Sequence edits in a minibinder against a bacterial BlaI/MecI/CopY family transcriptional regulator

Target sequence: MKELTKGEEQVMQVIWNIGQGFANEIIAAFPEPKPAYNTVLTVIKILENKGFVTHETFCRANRYSAIISKEEYSQRYLGSVVERYFNNSYLDLVSSFAKKENFSIEELESLKKVIDEAIENEKK

Starting binder sequence: GAYDQVIDFLRRIFEDDPDDIDVAFETLMAMTDDEAAKTLRQLAAFYTDDFTPEEIEEGVQAFLEIMQ

Computed backbone of the complex, before any changes:
Amino acid sequence: MKELTKGEEQVMQVIWNIGQGFANEIIAAFPEPKPAYNTVLTVIKILENKGFVTHETFCRANRYSAIISKEEYSQRYLGSVVERYFNNSYLDLVSSFAKKENFSIEELESLKKVIDEAIENEKK
Amino acid sequence: GAYDQVIDFLRRIFEDDPDDIDVAFETLMAMTDDEAAKTLRQLAAFYTDDFTPEEIEEGVQAFLEIMQ
Repeated sequence: MKELTKGEEQVMQVIWNIGQGFANEIIAAFPEPKPAYNTVLTVIKILENKGFVTHETFCRANRYSAIISKEEYSQRYLGSVVERYFNNSYLDLVSSFAKKENFSIEELESLKKVIDEAIENEKK
Repeated sequence: GAYDQVIDFLRRIFEDDPDDIDVAFETLMAMTDDEAAKTLRQLAAFYTDDFTPEEIEEGVQAFLEIMQ
């Protein structure tokens, strides 16, 4: 799976957020300033060629939707970052941010609860 | 020539991805001159921050030359 560029990701974020849409609906969901119609359409065609987007045709208009979910892309992208920069260790990633005080006490407590729940689920 | 300038410009926009370059080239060639120029300026800004305005206009002009 190819990494998305920043512009490609911006288009995908819009499509993931609205679920599906015609090109004008996708443009309407962009933050200001909105891109031109032909610009968005060109990026969508690139994303279709990369296997991220598909369409269904309705009376000369295409309704676009995502092939790759936000969750699937996020997991693969994060896995790639962990592999390249954190020795294939999610522990190293989390430890790196915890050591630099990137988390509030509240966030650390929330992480602990998630970890506790994951441990309990593994005991099944 | 102009064609080589266009390919180099598109390579800079799309980080040398030949599939992306081919899709963009085919799509832009199907537009009117005015639409292609506007689209190409936006694509350059959309994909990268590495261009001066002068470089963008040089690339756009080269593209319009091959559309003639």

All structures and binding effects reported here were predicted by computation, and none was measured in a laboratory.

1. Predicted binding strength for the binder mutant D20A/Q42E was level with that of the reference, initially the starting design. In helix 2, A20 still touched target I46 and removed a negative charge near target E8. It gave up the salt bridge to target K50, but binder D17 formed one instead. In helix 3, E42 kept the glutamine's hydrogen bonds to target T39 and the backbone of target A36. Neither edit was retained.

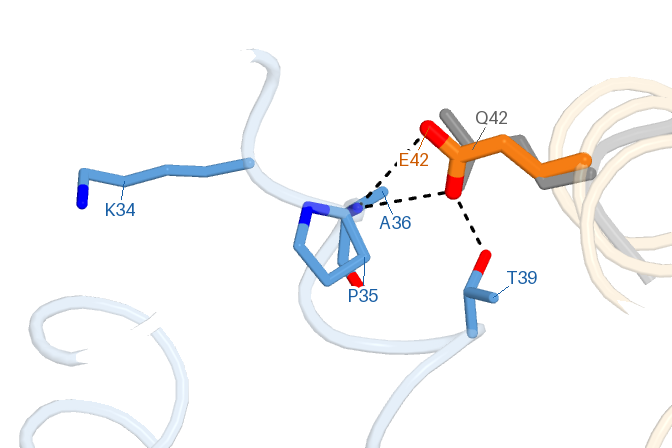
Binder edit Q42E near target K34, P35, A36 and T39, with the old side chain in gray, the new one in orange and target residues in blue. Each close-up shows one of several predicted models, with close polar atoms joined by dashes; the text goes by what most predictions agree on, which may be fewer bonds.

2. With the reference as the baseline, Q42E/Y47M left predicted affinity about the same. E42 again reproduced the glutamine's contacts. Binder Y47, in helix 3, had rested against target T5, E8 and V43 and hydrogen-bonded to E8, whereas methionine lay against target G7 and E8. The tyrosine's hydrogen bond appeared dispensable, although new contacts elsewhere, including binder D17 with target K50, may have compensated. The reference was unchanged.

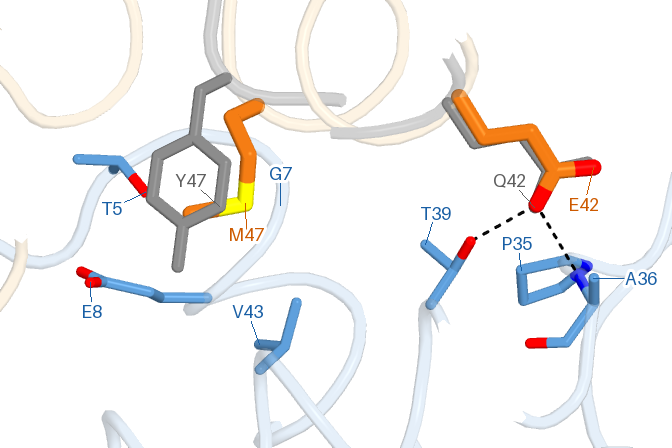
Binder edits Q42E and Y47M with target T5, G7, E8, P35, A36, T39 and V43.

3. The pair D20A/V23I was predicted to help binding. A20 again traded the salt bridge with target K50 for relief from the like charge of target E8. I23, also in helix 2, met the same target residues as valine: K45, I46 and N49. D20A had brought no gain in mutant 1, so the larger isoleucine may have filled this surface better, though it was not tested alone. Binder E35 also gained a hydrogen bond to target N38, while binder T27 left target T42. This mutant became the reference.

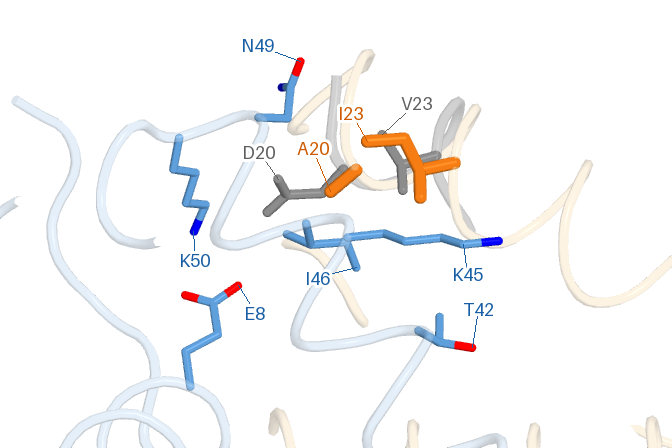
Binder edits V23I and D20A with target E8, T42, K45, I46, N49 and K50.

4. According to the model, K38R/F46M likely enhanced binding. Both edits lay in helix 3. Lysine had only grazed target A36, and arginine settled against it. F46 had contacted target G7, V11, F30 and V43; M46 kept only G7, with which it formed a backbone-to-backbone hydrogen bond. Binder E35 and T39 lost contact with target N38. A flexible methionine may have let the helix seat better, but the contacts did not clearly explain the gain. Both edits were carried forward.

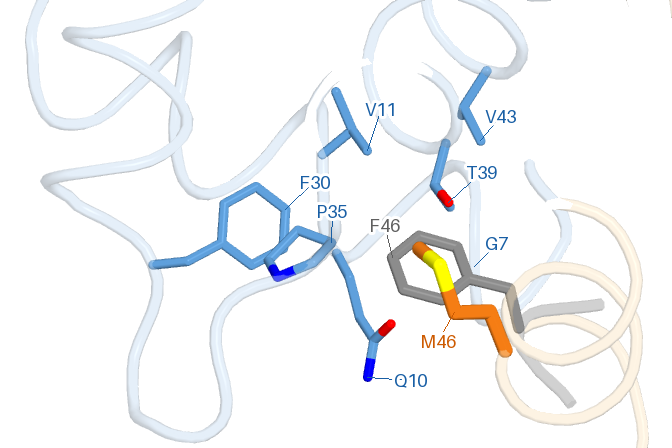
Binder edit F46M with target G7, Q10, V11, F30, P35, T39 and V43.

5. Predicted binding strength for D4E/Y47F was higher than for the reference. Position 4, in helix 1, made no lasting target contact with either side chain, leaving Y47F as the more plausible contributor. Without the hydroxyl, the ring lost its hydrogen bond to target E8 and lay against target G7, E8 and V43. Binder M46 exchanged its hydrogen bond with target G7 for one with Q10, and binder E15 reached target T5. This mutant became the reference.

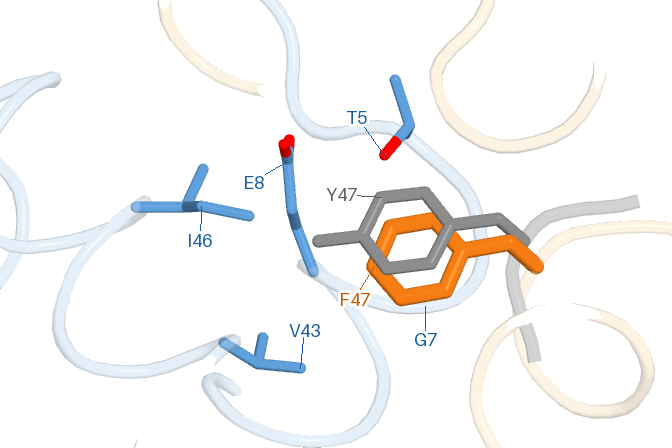
Binder edit Y47F with target T5, G7, E8, V43 and I46.

6. Relative to the reference, E15G/Q42W lowered predicted affinity. Glycine removed the contact between the loop after helix 1 and target T5. Tryptophan reached target F30, K34 and the P33 backbone, but lacked the glutamine's hydrogen bonds to target A36 and T39, and binder R38 also left A36. Losing these polar anchors or loosening the loop could each have been costly. The mutant was discarded.

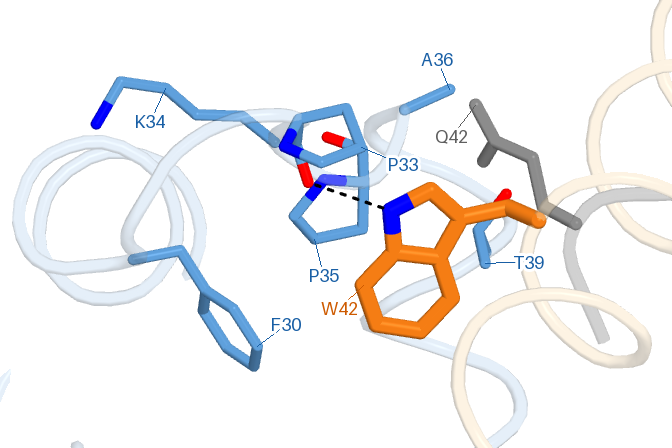
Binder edit Q42W with target F30, P33, K34, P35, A36 and T39.

7. In the prediction, F14H/F47M seemed to hurt binding. Binder F14, in helix 1, had made a hydrophobic contact with target I46, which the smaller, more polar histidine only brushed. M47 touched target T5, G7 and E8 but no longer V43. Methionine had been tolerated in place of tyrosine in mutant 2, which cast suspicion on F14H without isolating it. Neither edit was kept.

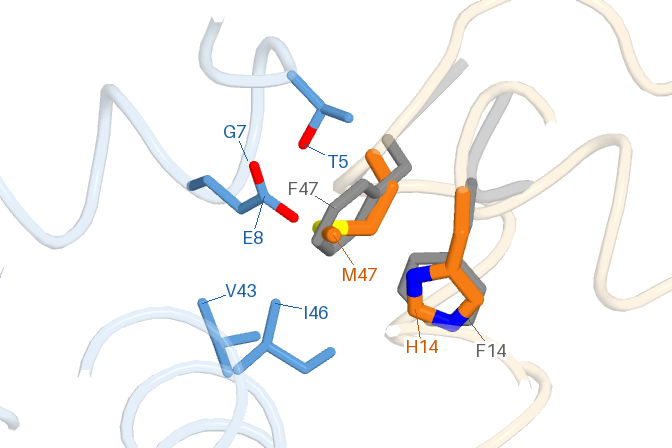
Binder edits F47M and F14H with target T5, G7, E8, V43 and I46.

8. The model indicated that I21V/Q42E likely had little effect on binding. Position 21, in helix 2, stayed clear of the target as either residue. E42 preserved the contacts with target P35, A36 and T39, including the hydrogen bonds, so the glutamine's shape and ability to accept hydrogen bonds seemed to matter more than its neutrality. The reference was unchanged.

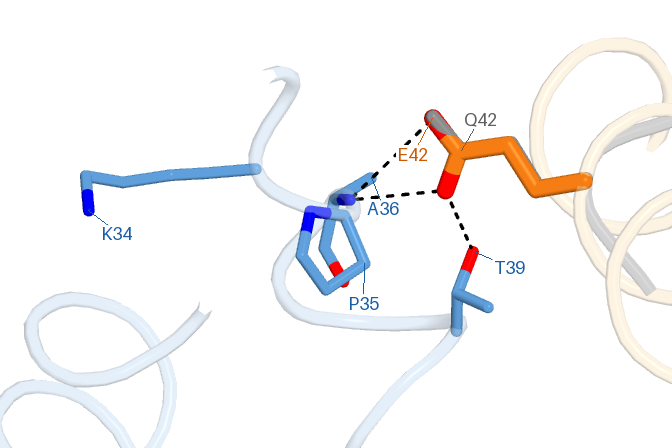
Binder edit Q42E with target K34, P35, A36 and T39.

9. Computed binding strength for A2N/E4A was about equal to that of the reference. Both positions lay at the start of helix 1, and neither engaged the target before or after editing. Tolerance of alanine at position 4 supported the inference that Y47F had driven the gain in mutant 5. The edits were not retained.

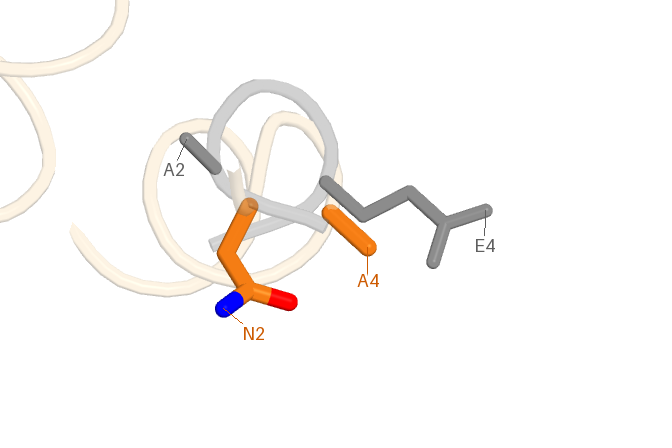
Binder edits A2N and E4A, with no target residue close enough to be drawn.

10. Against the reference, R38Y/F47N kept predicted affinity at baseline. Tyrosine touched target A36 as arginine had, suggesting that this contact needed no positive charge. N47 replaced the ring's contacts with hydrogen bonds to target T5 and the backbone of target G7, and binder M46 regained its backbone hydrogen bond with G7. Well-placed polar bonds may therefore have offset the lost nonpolar packing. The reference stood.

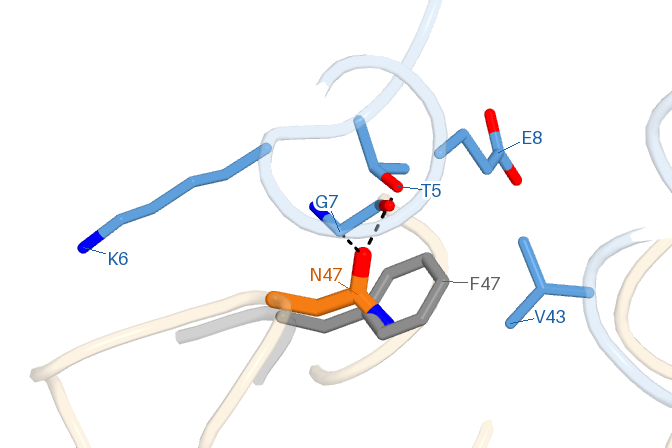
Binder edit F47N with target T5, K6, G7, E8 and V43.

11. The combination D19Q/T39L was predicted to hurt binding severely. In helix 2, Q19 lost the aspartate's salt bridge with target K2 and only skimmed target N49. In helix 3, L39 still touched target T39, but binder R38 lost target A36 and binder L43 lost target T39. The bulkier leucine may have pushed its neighbors off the surface, although the two edits were not separated. The mutant was discarded.

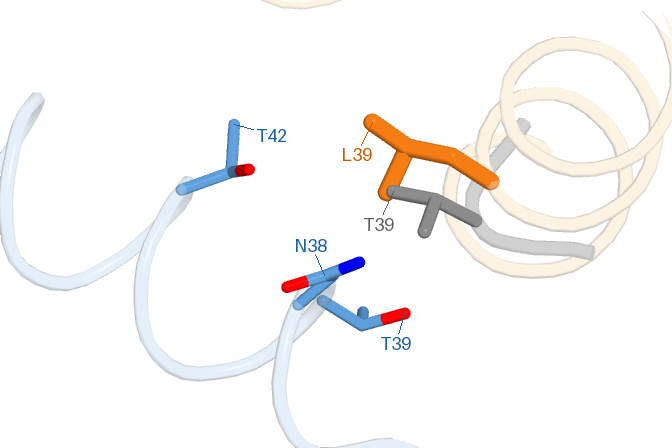
Binder edit T39L with target N38, T39 and T42.

12. As modelled, D17P/D49S likely diminished binding. Each edit removed a salt bridge from a binder loop, that of D17 with target K50 and that of D49 with target K6. Neither replacement held a target contact, and binder E15 left target T5. Removing the repulsion between binder D17 and target E8 apparently did not make up for these losses. Neither edit was kept.

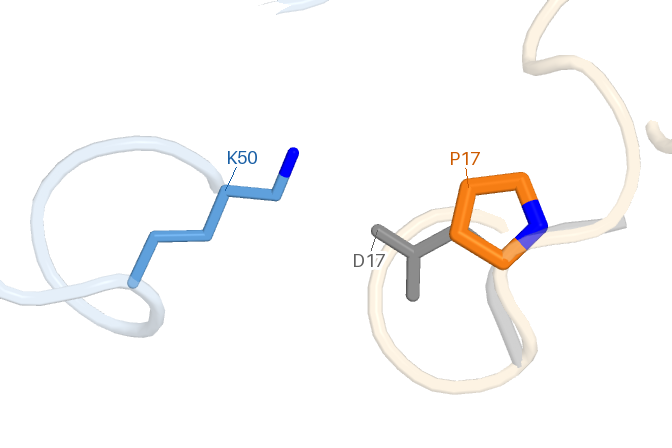
Binder edit D17P with target K50.

13. Predicted binding strength for D19E/Q42M fell below that of the reference. E19 kept its charge but hydrogen-bonded to target N49 instead of pairing with target K2. Methionine stayed against target P35 and T39 without the glutamine's hydrogen bonds, and binder R38 and T39 lost their target contacts. Together with mutant 6, this suggested that the bonds to target A36 and T39 helped hold helix 3 in place. The reference was retained.

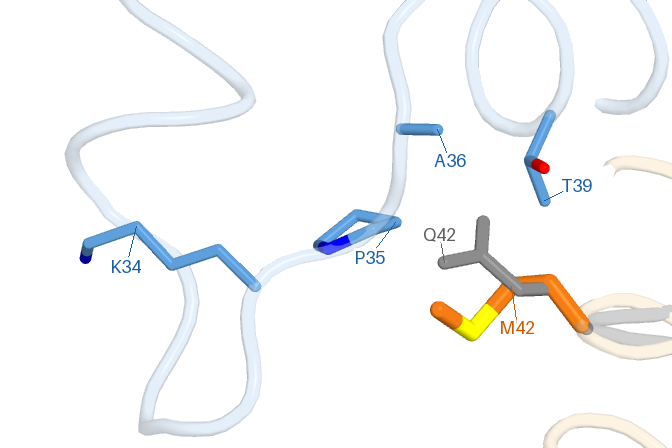
Binder edit Q42M with target K34, P35, A36 and T39.

14. Compared with the reference, F14R/E15D sharply lowered predicted affinity. Arginine still reached target I46, but placed a charged group where a hydrophobic ring had been. The shorter D15 hardly reached target T5. Binder Q42 also lost target P35, and binder M46 its hydrogen bond to target Q10. A poor match between arginine and the nonpolar I46 was a plausible cause, consistent with mutant 7, but E15D may have contributed. The mutant was discarded.

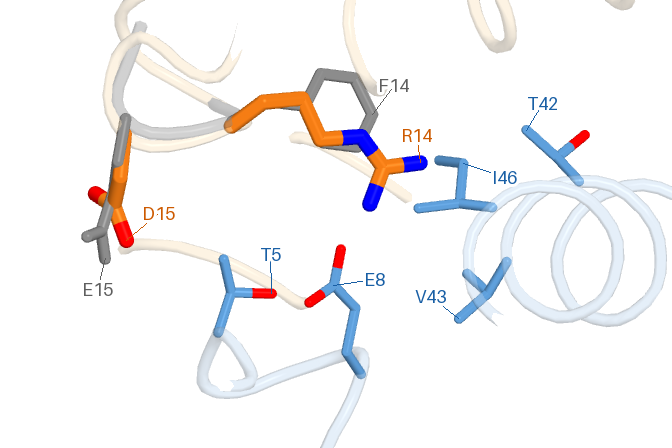
Binder edits F14R and E15D with target T5, E8, T42, V43 and I46.

15. In the prediction, E15F/D19K seemed not to matter for binding. Phenylalanine kept the loop's contact with target T5. Lysine reversed the charge at position 19 and lay against target N49, giving up the salt bridge to target K2. That bridge thus appeared nonessential, pointing toward T39L and Q42M as the costlier edits in mutants 11 and 13. The reference was unchanged.

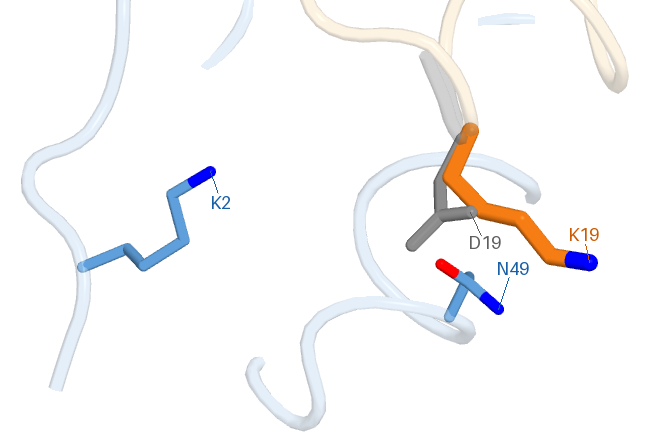
Binder edit D19K with target K2 and N49.

16. By the model's account, M46E/F47Q likely weakened binding. M46 had lain against target G7, Q10 and F30, and F47 against target G7, E8 and V43. Both replacements made only marginal contact, around target K6 and G7, and the hydrogen bond to target Q10 disappeared. Unlike asparagine in mutant 10, Q47 formed no compensating hydrogen bonds, so this end of helix 3 probably lost its hold. Neither edit was kept.

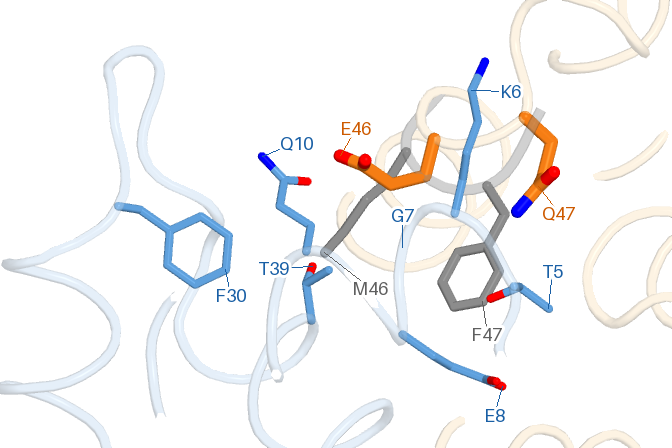
Binder edits F47Q and M46E with target T5, K6, G7, E8, Q10, F30 and T39.

17. Predicted binding strength for A20P/Q42E matched that of the reference. Proline touched target I46 as alanine had, and its position near the start of helix 2, where proline is often accommodated, may explain the tolerance. E42 once more kept the hydrogen bonds to target A36 and T39. Binder E15 lost target T5 at no evident cost. The reference stood.

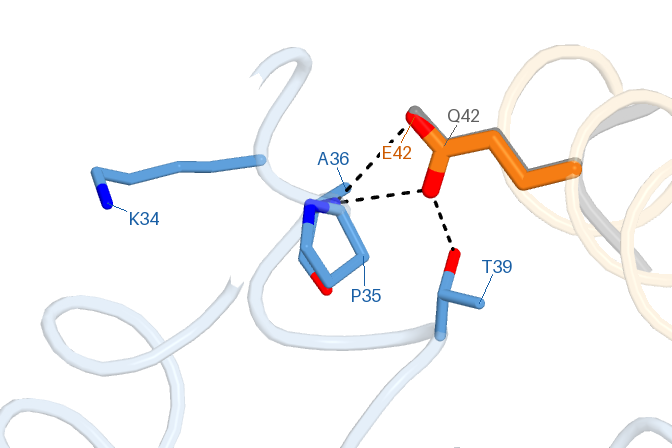
Binder edit Q42E with target K34, P35, A36 and T39.

18. With the reference as the baseline, E15L/D19N left predicted affinity essentially unchanged. Leucine only grazed target T5, while asparagine lost the salt bridge to target K2 and sat at the edge of target N49. Binder F47 picked up a contact with target T5. As in mutant 15, neither original side chain appeared necessary. The edits were not carried forward.

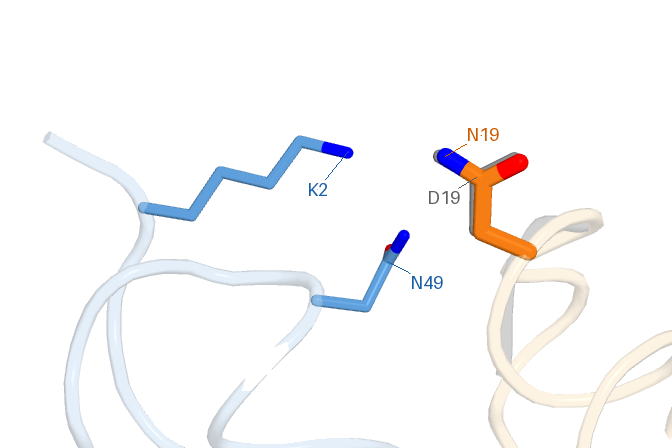
Binder edit D19N with target K2 and N49.

19. The pair F14K/A20K was predicted to hurt binding greatly. Both original residues had rested against target I46. The model could not place this mutant reliably on the target, so no new contacts could be assigned. Lysines at these positions would plausibly have crowded a hydrophobic patch and brought positive charge near target K50. The mutant was discarded.

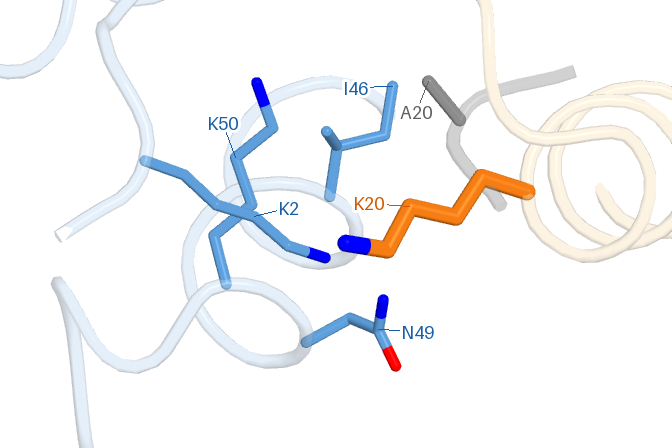
Binder edit A20K, with the mutant laid onto the earlier design's pose, near target K2, I46, N49 and K50.

The best design overall was mutant 5, which carried D4E, D20A, V23I, K38R, F46M and Y47F. It was predicted to bind far better than the starting design, and its interface was modelled with confidence.

Final binder sequence: GAYEQVIDFLRRIFEDDPDAIDIAFETLMAMTDDEAARTLRQLAAMFTDDFTPEEIEEGVQAFLEIMQ

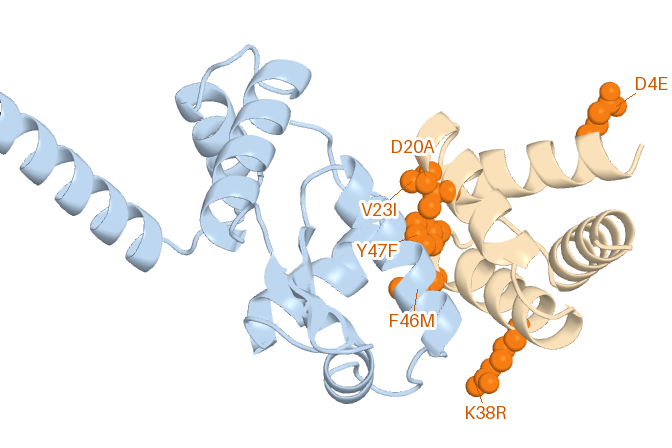
The whole final complex, with the target in pale blue, the binder in pale orange and side chains that differ from the start as orange spheres.

Because edits came in pairs, the preferences of single positions remained inferences. Around target I46, the predictions favored a nonpolar cluster: phenylalanine at binder position 14, a compact alanine or proline at 20, and isoleucine at 23. Along target A36 and T39, they favored glutamine or glutamate at binder position 42 for hydrogen bonding, threonine at 39, and a side chain at 38 able to reach A36, such as arginine or tyrosine. Near target G7, they favored methionine at binder position 46 and phenylalanine at 47, with a hydrogen-bonding asparagine tolerated at 47.

The predictions also favored keeping the binder aspartates at 17 and 49 opposite target K50 and K6, whereas binder positions 2, 4, 15, 19 and 21 each accepted some substitutions. They argued against polar or charged residues at binder position 14, lysines on both sides of the contact with target I46, leucine at binder position 39, side chains at 42 that forfeit the bonds to target A36 and T39, and long polar residues at 46 and 47 together.